Designing a nanobody against a CYTH domain-containing protein

The target, a CYTH domain-containing protein from Planctomycetota: MDLVHVEIEAKLKVDSPREVEQRLSQCGASFVGEVMQTDWYFDTADRELTAADKCLRLRIENTGSRERLVLACKGPKERDDYKKRQEAELEVNDAAATEALLGGLGYYRALAFNKRRRLWSLSGCEVALDELPLLGTFVEIEGPDAGAIARVQAMLGLSDVPHTPDSYACLIERQLSQQGQREIYL

The starting nanobody, numbered sequentially rather than by an antibody scheme: DVQLVESGGGLVQPGGSLRLSCAASGRTDNLVNLGWFRQAPGKEREFIGAIGANGDSTYYALSEKGRFTISRDNSKNTLYLQMNSLRPEDTAVYYCAASLRVGAKREDEYRYWGQGTLVTVSS

Folding the sequences together gives this model.
Amino acid sequence: MDLVHVEIEAKLKVDSPREVEQRLSQCGASFVGEVMQTDWYFDTADRELTAADKCLRLRIENTGSRERLVLACKGPKERDDYKKRQEAELEVNDAAATEALLGGLGYYRALAFNKRRRLWSLSGCEVALDELPLLGTFVEIEGPDAGAIARVQAMLGLSDVPHTPDSYACLIERQLSQQGQREIYL
Amino acid sequence: DVQLVESGGGLVQPGGSLRLSCAASGRTDNLVNLGWFRQAPGKEREFIGAIGANGDSTYYALSEKGRFTISRDNSKNTLYLQMNSLRPEDTAVYYCAASLRVGAKREDEYRYWGQGTLVTVSS
Repeated sequence: MDLVHVEIEAKLKVDSPREVEQRLSQCGASFVGEVMQTDWYFDTADRELTAADKCLRLRIENTGSRERLVLACKGPKERDDYKKRQEAELEVNDAAATEALLGGLGYYRALAFNKRRRLWSLSGCEVALDELPLLGTFVEIEGPDAGAIARVQAMLGLSDVPHTPDSYACLIERQLSQQGQREIYL
Repeated sequence: DVQLVESGGGLVQPGGSLRLSCAASGRTDNLVNLGWFRQAPGKEREFIGAIGANGDSTYYALSEKGRFTISRDNSKNTLYLQMNSLRPEDTAVYYCAASLRVGAKREDEYRYWGQGTLVTVSS
């Protein structure tokens, strides 16, 4: 289980995902596939994981023909020379049972949302077009280094789009807490 | 299309070393990761490790104990697997694979596959 594969990413808010996909095609990118991802984030009643910069997530992925459930635990960011976290993943086969088991250990669903993701590959980078409830559409570019990401960003005509530093979980939670809600779905 | 062809398999004695090669050809410019898998007789195909297609960042399966090293040659589109201190349980068909996904380690995340090369470790 595990192995830390450290990539860096840029998250970019976009208005026209169709235009970005046109540019991807024009640049010779390879389409990988489309997936619906439903994320359940777990924490204790006192938010101990959040306070420790840790994450416990059950991701339910659906491609139309197949469903996969991945339970992941991410540790706090490591100091100084590396910006990476310990990550352990386990594929599970029953979301309700997994939730019940975690509840028995004191971890409850604190946040849930889904997104539609269309994945592309371009110049050694992974390019994701994400549609999220409340937030709209984003492009994520993940690659081996900042230079590779910047080159792909430029190829897509997105050099002037500022990076969004916050995670989707952080952004969604911020909006939902104003409404007293803990879940939102497309 | 991408084609992957492994070479370097064969018979080796326990404790020996062997270096496998994988030549990648075709439309390789959008590949993200290049990896090695193996399948022992009667067992499922298992992930060994991978390297970034455009970098030197490697990652390995947790079960891997440091006897195997993955590298590549940028100028030749060639992936390598250096295997040291070989044991009879390393006997398997070794597969080269390529993915369009970052951090791919599951068989279904690898889109392109070689036909495999047999490594037999026996005295």

All structures and outcomes described here are computed predictions, and none has been measured in an experiment.

Problem: Binder Asp29, in CDR1, only grazes target Ser123 and Gly124. What does the substitution D29I do?

Solution: It is expected to hurt badly, and the starting sequence remains the working design. The variant cannot be placed reliably on the target, so its contacts offer no explanation. Possibly a branched, hydrophobic side chain disturbs a loop shape that aspartate supports.

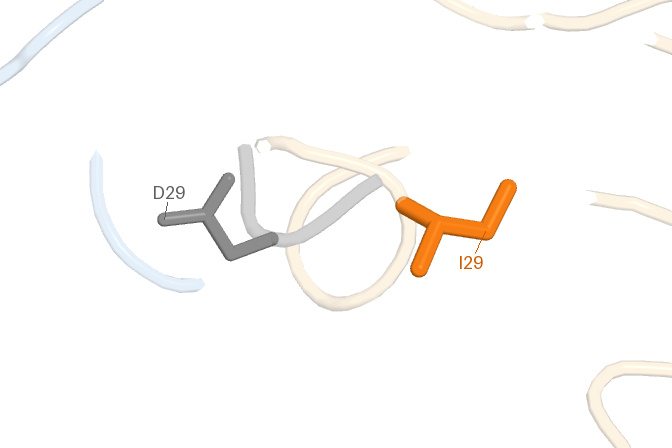
D29I is laid onto the earlier design's pose, with the old side chain gray and the new one orange, and no target residue (blue in other close-ups) near enough to draw. Dashes in these pictures mark polar contacts in a single prediction; only those that persist from model to model count as bonds in the text.

Problem: Binder Gly103, in CDR3, lightly brushes target His5. How does G103R fare?

Solution: This substitution is expected to help, and it enters the working design. Arg103 forms a salt bridge with target Glu142. The likely reason for the gain is that a long, positive side chain reaches an acidic patch that glycine leaves unpaired.

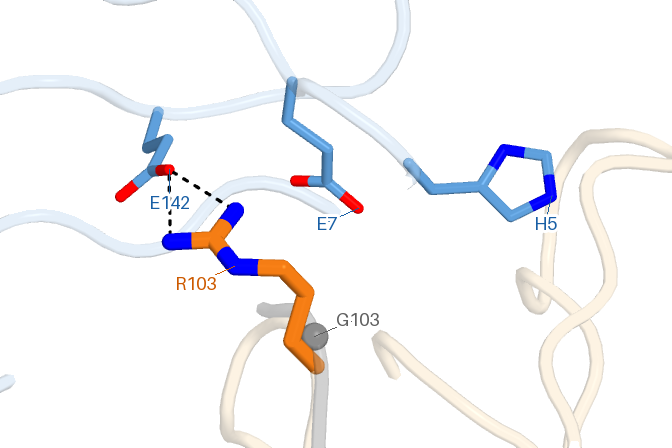
G103R is shown with target His5, Glu7 and Glu142.

Problem: Binder Tyr59, in CDR2, makes only glancing contact with target His5. What follows from Y59Q?

Solution: Little change is expected, and the working design keeps Tyr59. Glutamine finds no lasting partner on the target, which suggests that the ring it replaces contributes little to the interface.

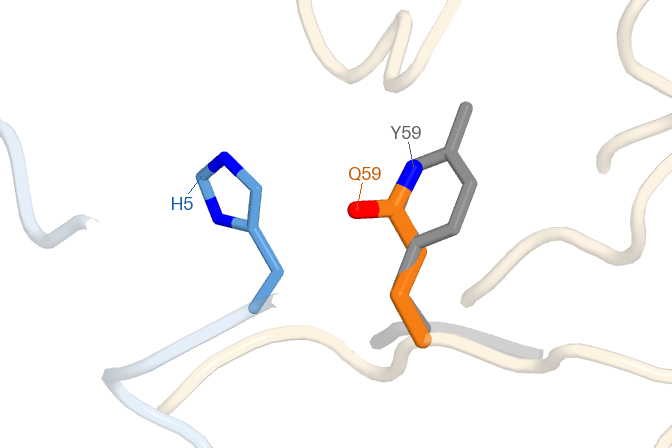
Y59Q is shown beside target His5.

Problem: Binder Arg103 pairs its charge with target Glu142. What happens with R103Y?

Solution: Tyrosine is expected to hurt severely, so Arg103 stays. No dependable binding arrangement emerges for this variant. A neutral ring cannot form the salt bridge, and its rigid bulk may also fit poorly where either a tiny glycine or a flexible arginine can sit.

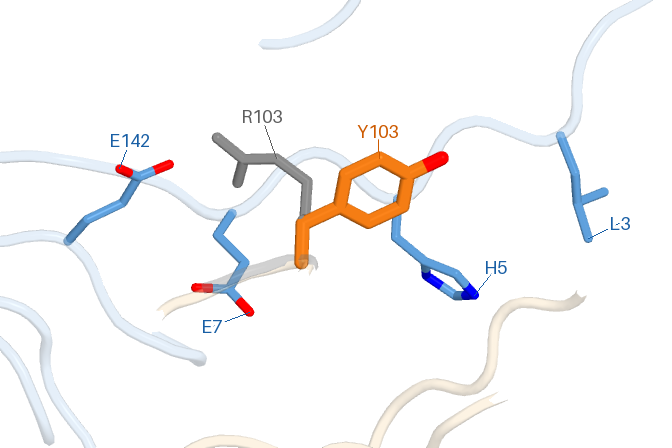
R103Y is laid onto the earlier design's pose, with target Leu3, His5, Glu7 and Glu142.

Problem: Binder Asn33, in CDR1, has no persistent contact with the target. What is the effect of N33R?

Solution: The substitution is expected to hurt and is dropped. Arg33 merely skims target His5, which does not explain the loss. One possibility is that the long, charged side chain crowds the binder's own loops without gaining an acidic partner.

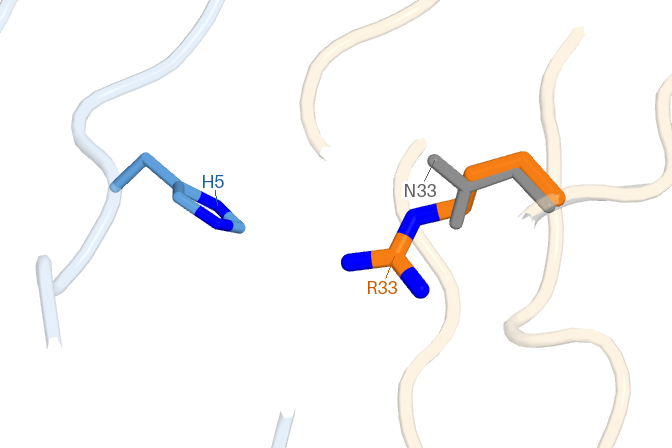
N33R appears next to target His5.

Problem: Binder Val102, in CDR3, rests against target Glu7, Glu126 and Glu142, and its backbone hydrogen-bonds to Glu126. How does V102A compare?

Solution: It is expected to make little difference, and Val102 is retained. Alanine loses the Glu7 contact but keeps the others, including the hydrogen bond. Elsewhere, binder Arg103 settles against target Glu142, and binder Arg106 gains a salt bridge with target Glu89. The backbone bond may matter more than side-chain size, or these gains may offset the loss.

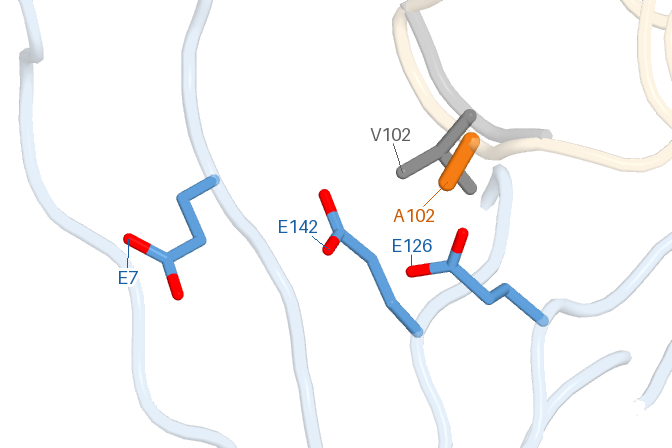
V102A is shown among target Glu7, Glu126 and Glu142.

Problem: Binder Arg27, in CDR1, donates a hydrogen bond to the backbone of target Gly28. What comes of R27N?

Solution: The expected effect is neutral, and Arg27 stays. The shorter asparagine makes no sustained contact with the target, so the arginine's hydrogen bond appears to be dispensable.

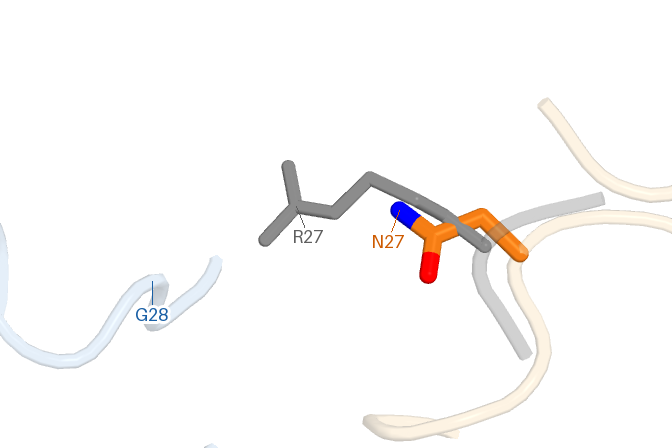
R27N is drawn with target Gly28.

Problem: Binder Arg111, in CDR3, hydrogen-bonds to the backbone of target Phe31 and Val32. What does R111K do?

Solution: It is expected neither to help nor to hurt, and the working design is unchanged. Lys111 only grazes target Phe31, while binder Leu62 gains contact with target Leu3. Either the arginine's bonds add little, or the new contact elsewhere makes up for them.

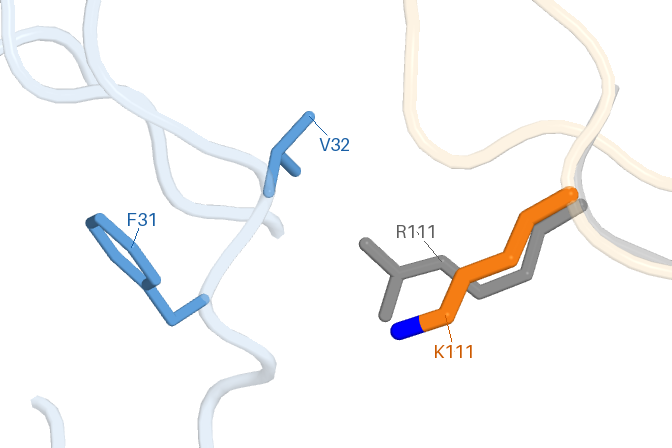
R111K is shown with target Phe31 and Val32.

Problem: Binder Asn30, in CDR1, hydrogen-bonds to target Ser30 and to the backbones of target Gly28 and Ser123. It also lies against target Ser121 and Leu122, bonding to Ser121 through its own backbone. How does N30S fare?

Solution: This variant is expected to hurt a great deal and is set aside. Serine keeps the bonds to target Ser30 and Ser121 but loses the other bonds and the packing. Binder Leu100 also loses contact with target Ser121, and binder Arg111 its bond to target Phe31. Serine is probably too small to fill this site, and the loosening seems to spread to CDR3.

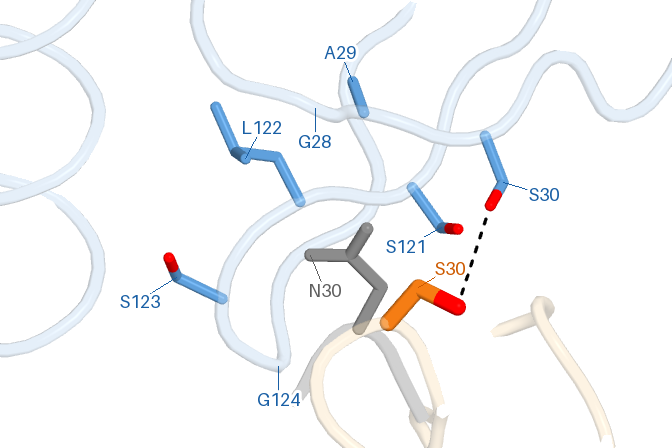
N30S is shown with target Gly28 to Ser30 and Ser121 to Gly124.

Problem: Binder Asn30 spans two target segments, one around Gly28 and one around Ser123. What happens with N30T?

Solution: Threonine is expected to hurt, though less than serine, and Asn30 remains. It keeps the bonds to target Ser30 and Ser121 and leans on target Ala29 and Ser30, but misses the backbones of Gly28 and Ser123. Its extra methyl group may restore some packing without supplying asparagine's reach.

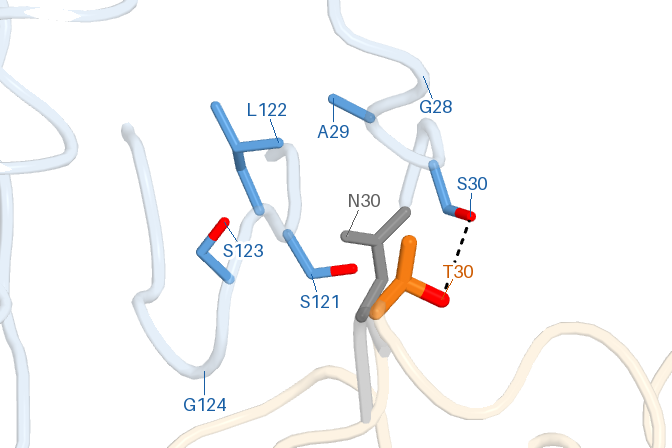
N30T is drawn with target Gly28 to Ser30 and Ser121 to Gly124.

Problem: Binder Arg106, in CDR3, forms a salt bridge with target Glu91 and lies against the similarly charged target Arg68. What is the effect of R106Y?

Solution: It is expected to help, and Tyr106 joins the working design. The ring still lies against target Arg68, and although the Glu91 bridge is gone, binder Lys105 gains one with target Glu89. Aromatic rings pair well with arginine, so the benefit plausibly comes from keeping the contact while removing the repulsion, perhaps aided by the new bridge.

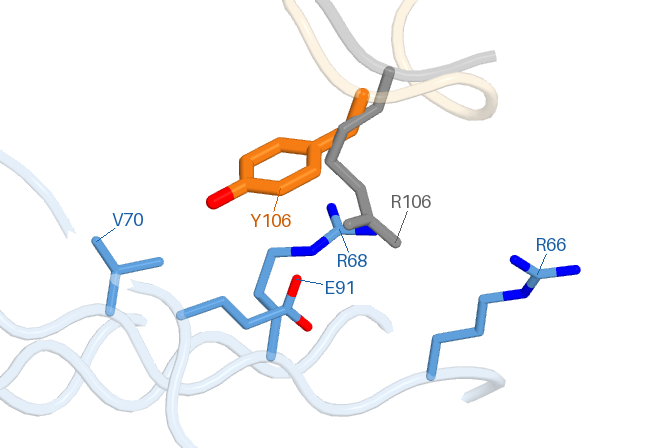
R106Y is shown with target Arg66, Arg68, Val70 and Glu91.

Problem: In this working design, binder Tyr59 has no stable partner on the target. What does Y59F do?

Solution: No real change is expected, and tyrosine is kept. Phenylalanine just brushes target Val4. Together with the glutamine variant, this suggests that neither the hydroxyl nor the ring matters much here.

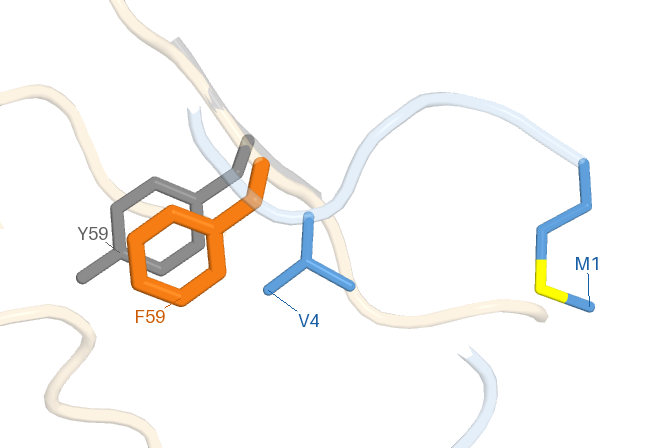
Y59F appears with target Met1 and Val4.

Problem: Binder Tyr106 sits against target Arg68. How does Y106W compare?

Solution: The two are expected to perform about equally, so Tyr106 stays. Tryptophan keeps the Arg68 contact and extends to target Val70. An uncharged ring beside Arg68 seems to be enough, with no evident reward for a larger one.

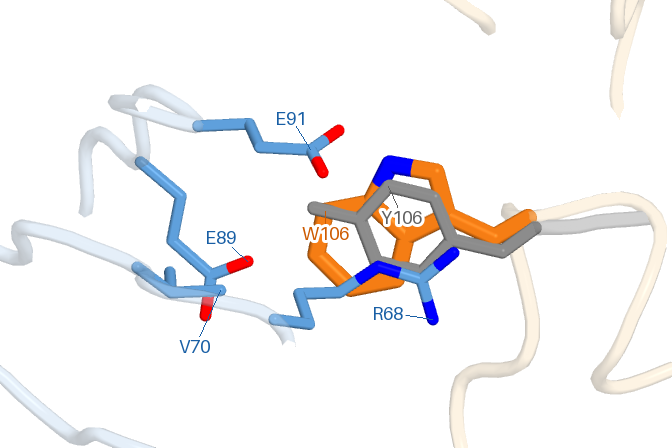
Y106W is shown with target Arg68, Val70, Glu89 and Glu91.

Problem: With Tyr106 in place, binder Asn30 still bonds to target Gly28, Ser30, Ser121 and Ser123 and touches Leu122. What does N30S do in this setting?

Solution: Again it is expected to hurt, though less sharply than before, and Asn30 is kept. Serine holds only the bond from its backbone to target Ser121. A loss in both backgrounds supports the idea that this side chain is too short for the site.

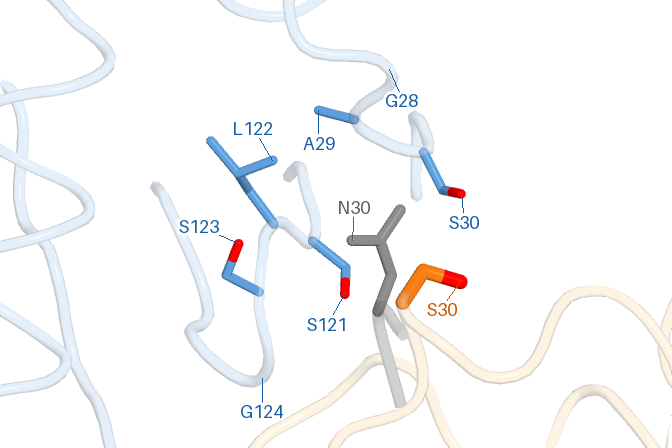
N30S is pictured with target Gly28 to Ser30 and Ser121 to Gly124.

Problem: Binder Asn54, in CDR2, is in faint contact with target Ser123 and Gly124. What follows from N54S?

Solution: The variant is expected to leave things much as they are, and it is not adopted. Serine grazes target Pro144 instead. Trading one marginal contact for another probably changes little.

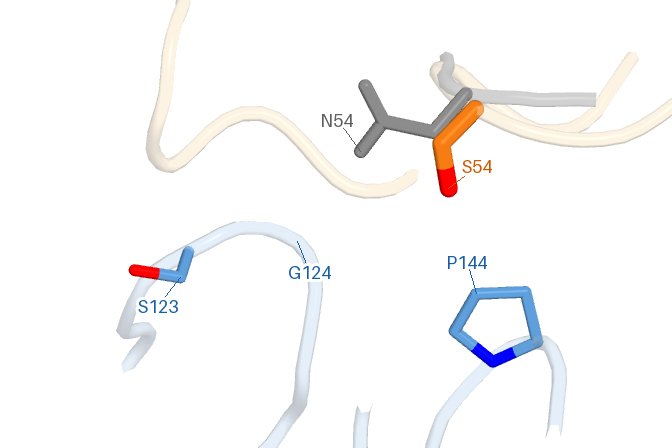
N54S is shown with target Ser123, Gly124 and Pro144.

Problem: The binder's own Val32, in CDR1, rests on target Gly124. What comes of V32L?

Solution: It is expected to have little effect, and valine stays. Leucine touches target Ser121, Gly124, Cys125 and Glu126. Binder Arg101 gains packing against target Glu126, while binder Asn30 gains it against target Ser30 and loses it against Leu122. The wider contact brings no clear gain, perhaps because the larger side chain also shifts its neighbours.

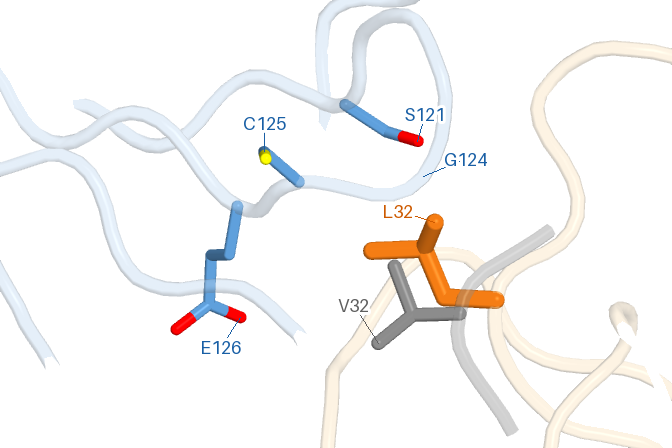
V32L is drawn with target Ser121, Gly124, Cys125 and Glu126.

Problem: Binder Gly52, in CDR2, makes no consistent contact with the target. How does G52W fare?

Solution: Tryptophan is expected to help and is carried into the working design. Its ring lies across target Glu142, Gly143 and Pro144, and binder Ala61 gains a hydrogen bond between its backbone and that of target Met1. The broad ring likely fills space that glycine leaves empty, against a glycine and proline surface well suited to aromatic packing.

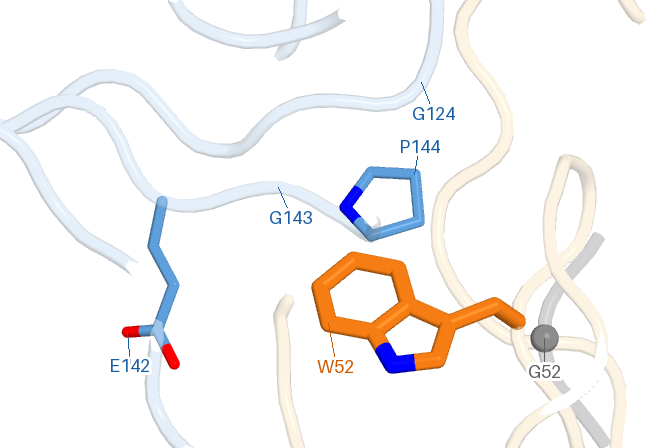
G52W is shown with target Gly124, Glu142, Gly143 and Pro144.

Problem: Alongside Trp52, binder Asn30 retains its bonds to target Gly28, Ser30, Ser121 and Ser123 and its packing against Ser121 and Leu122. What happens with N30L?

Solution: The expected result is about even, and Asn30 stays. Leucine keeps the backbone bond to target Ser121 and nestles against target Ala29 and Ser30. Binder Arg27 gains a bond to the backbone of target Gly28, while binder Ala61 loses its bond to target Met1. Leucine resembles asparagine in shape but has no hydrogen-bonding side chain, so filling the site may matter as much as bonding, although serine and threonine were tried in other backgrounds.

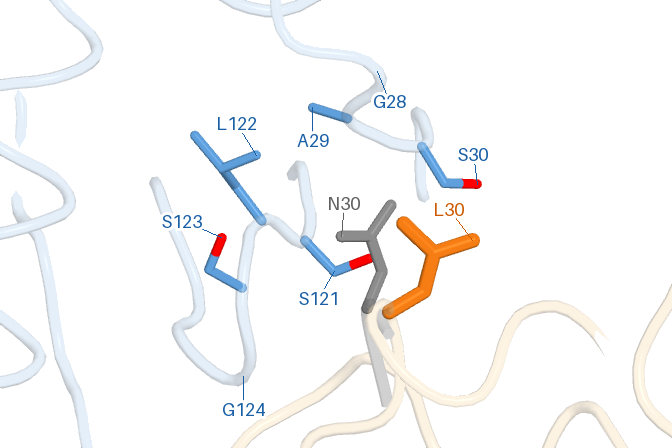
N30L appears with target Gly28 to Ser30 and Ser121 to Gly124.

The best design overall carries G52W/G103R/R106Y and is predicted to be far better than the start, with a confidently modelled interface.

Its sequence is: DVQLVESGGGLVQPGGSLRLSCAASGRTDNLVNLGWFRQAPGKEREFIGAIWANGDSTYYALSEKGRFTISRDNSKNTLYLQMNSLRPEDTAVYYCAASLRVRAKYEDEYRYWGQGTLVTVSS

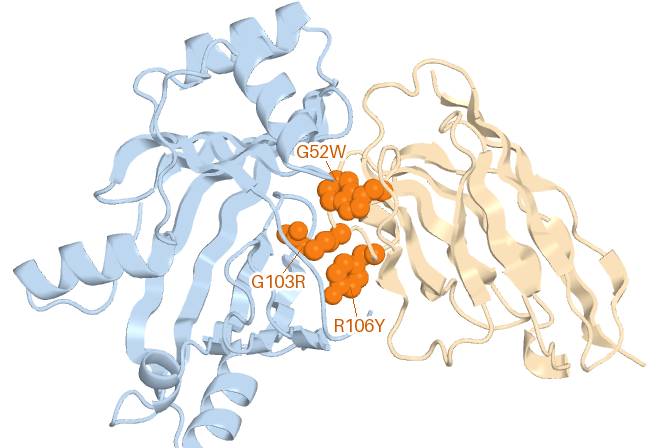
The whole final complex shows the target in pale blue and the binder in pale orange, with the side chains of G52W/G103R/R106Y as orange spheres.

The predictions favor a binder whose CDR3 complements the target's charges. Binder Arg103 pairs with target Glu7 and Glu142 in the final complex, and an uncharged aromatic at binder position 106, tyrosine or tryptophan, suits target Arg68. Further salt bridges link binder Arg101 to target Glu126, binder Lys105 to target Glu89, and binder Asp108 to target Arg66 and Arg68, although no variant tests those positions.

Outside CDR3, the predictions favor tryptophan at binder position 52, covering target Glu142 to Pro144. Binder position 30 calls for a side chain of asparagine's size, with leucine an apparent equal. Aspartate is preferred to isoleucine at binder position 29, whose backbone bonds to that of target Gly124 in the final complex.

Binder positions 27, 32, 54, 59, 102 and 111 tolerate the substitutions tried without benefiting from them. What the predictions advise against in the binder is isoleucine at 29, a short serine or threonine at 30, arginine at 33, tyrosine at 103, and a positive charge at 106 next to target Arg68.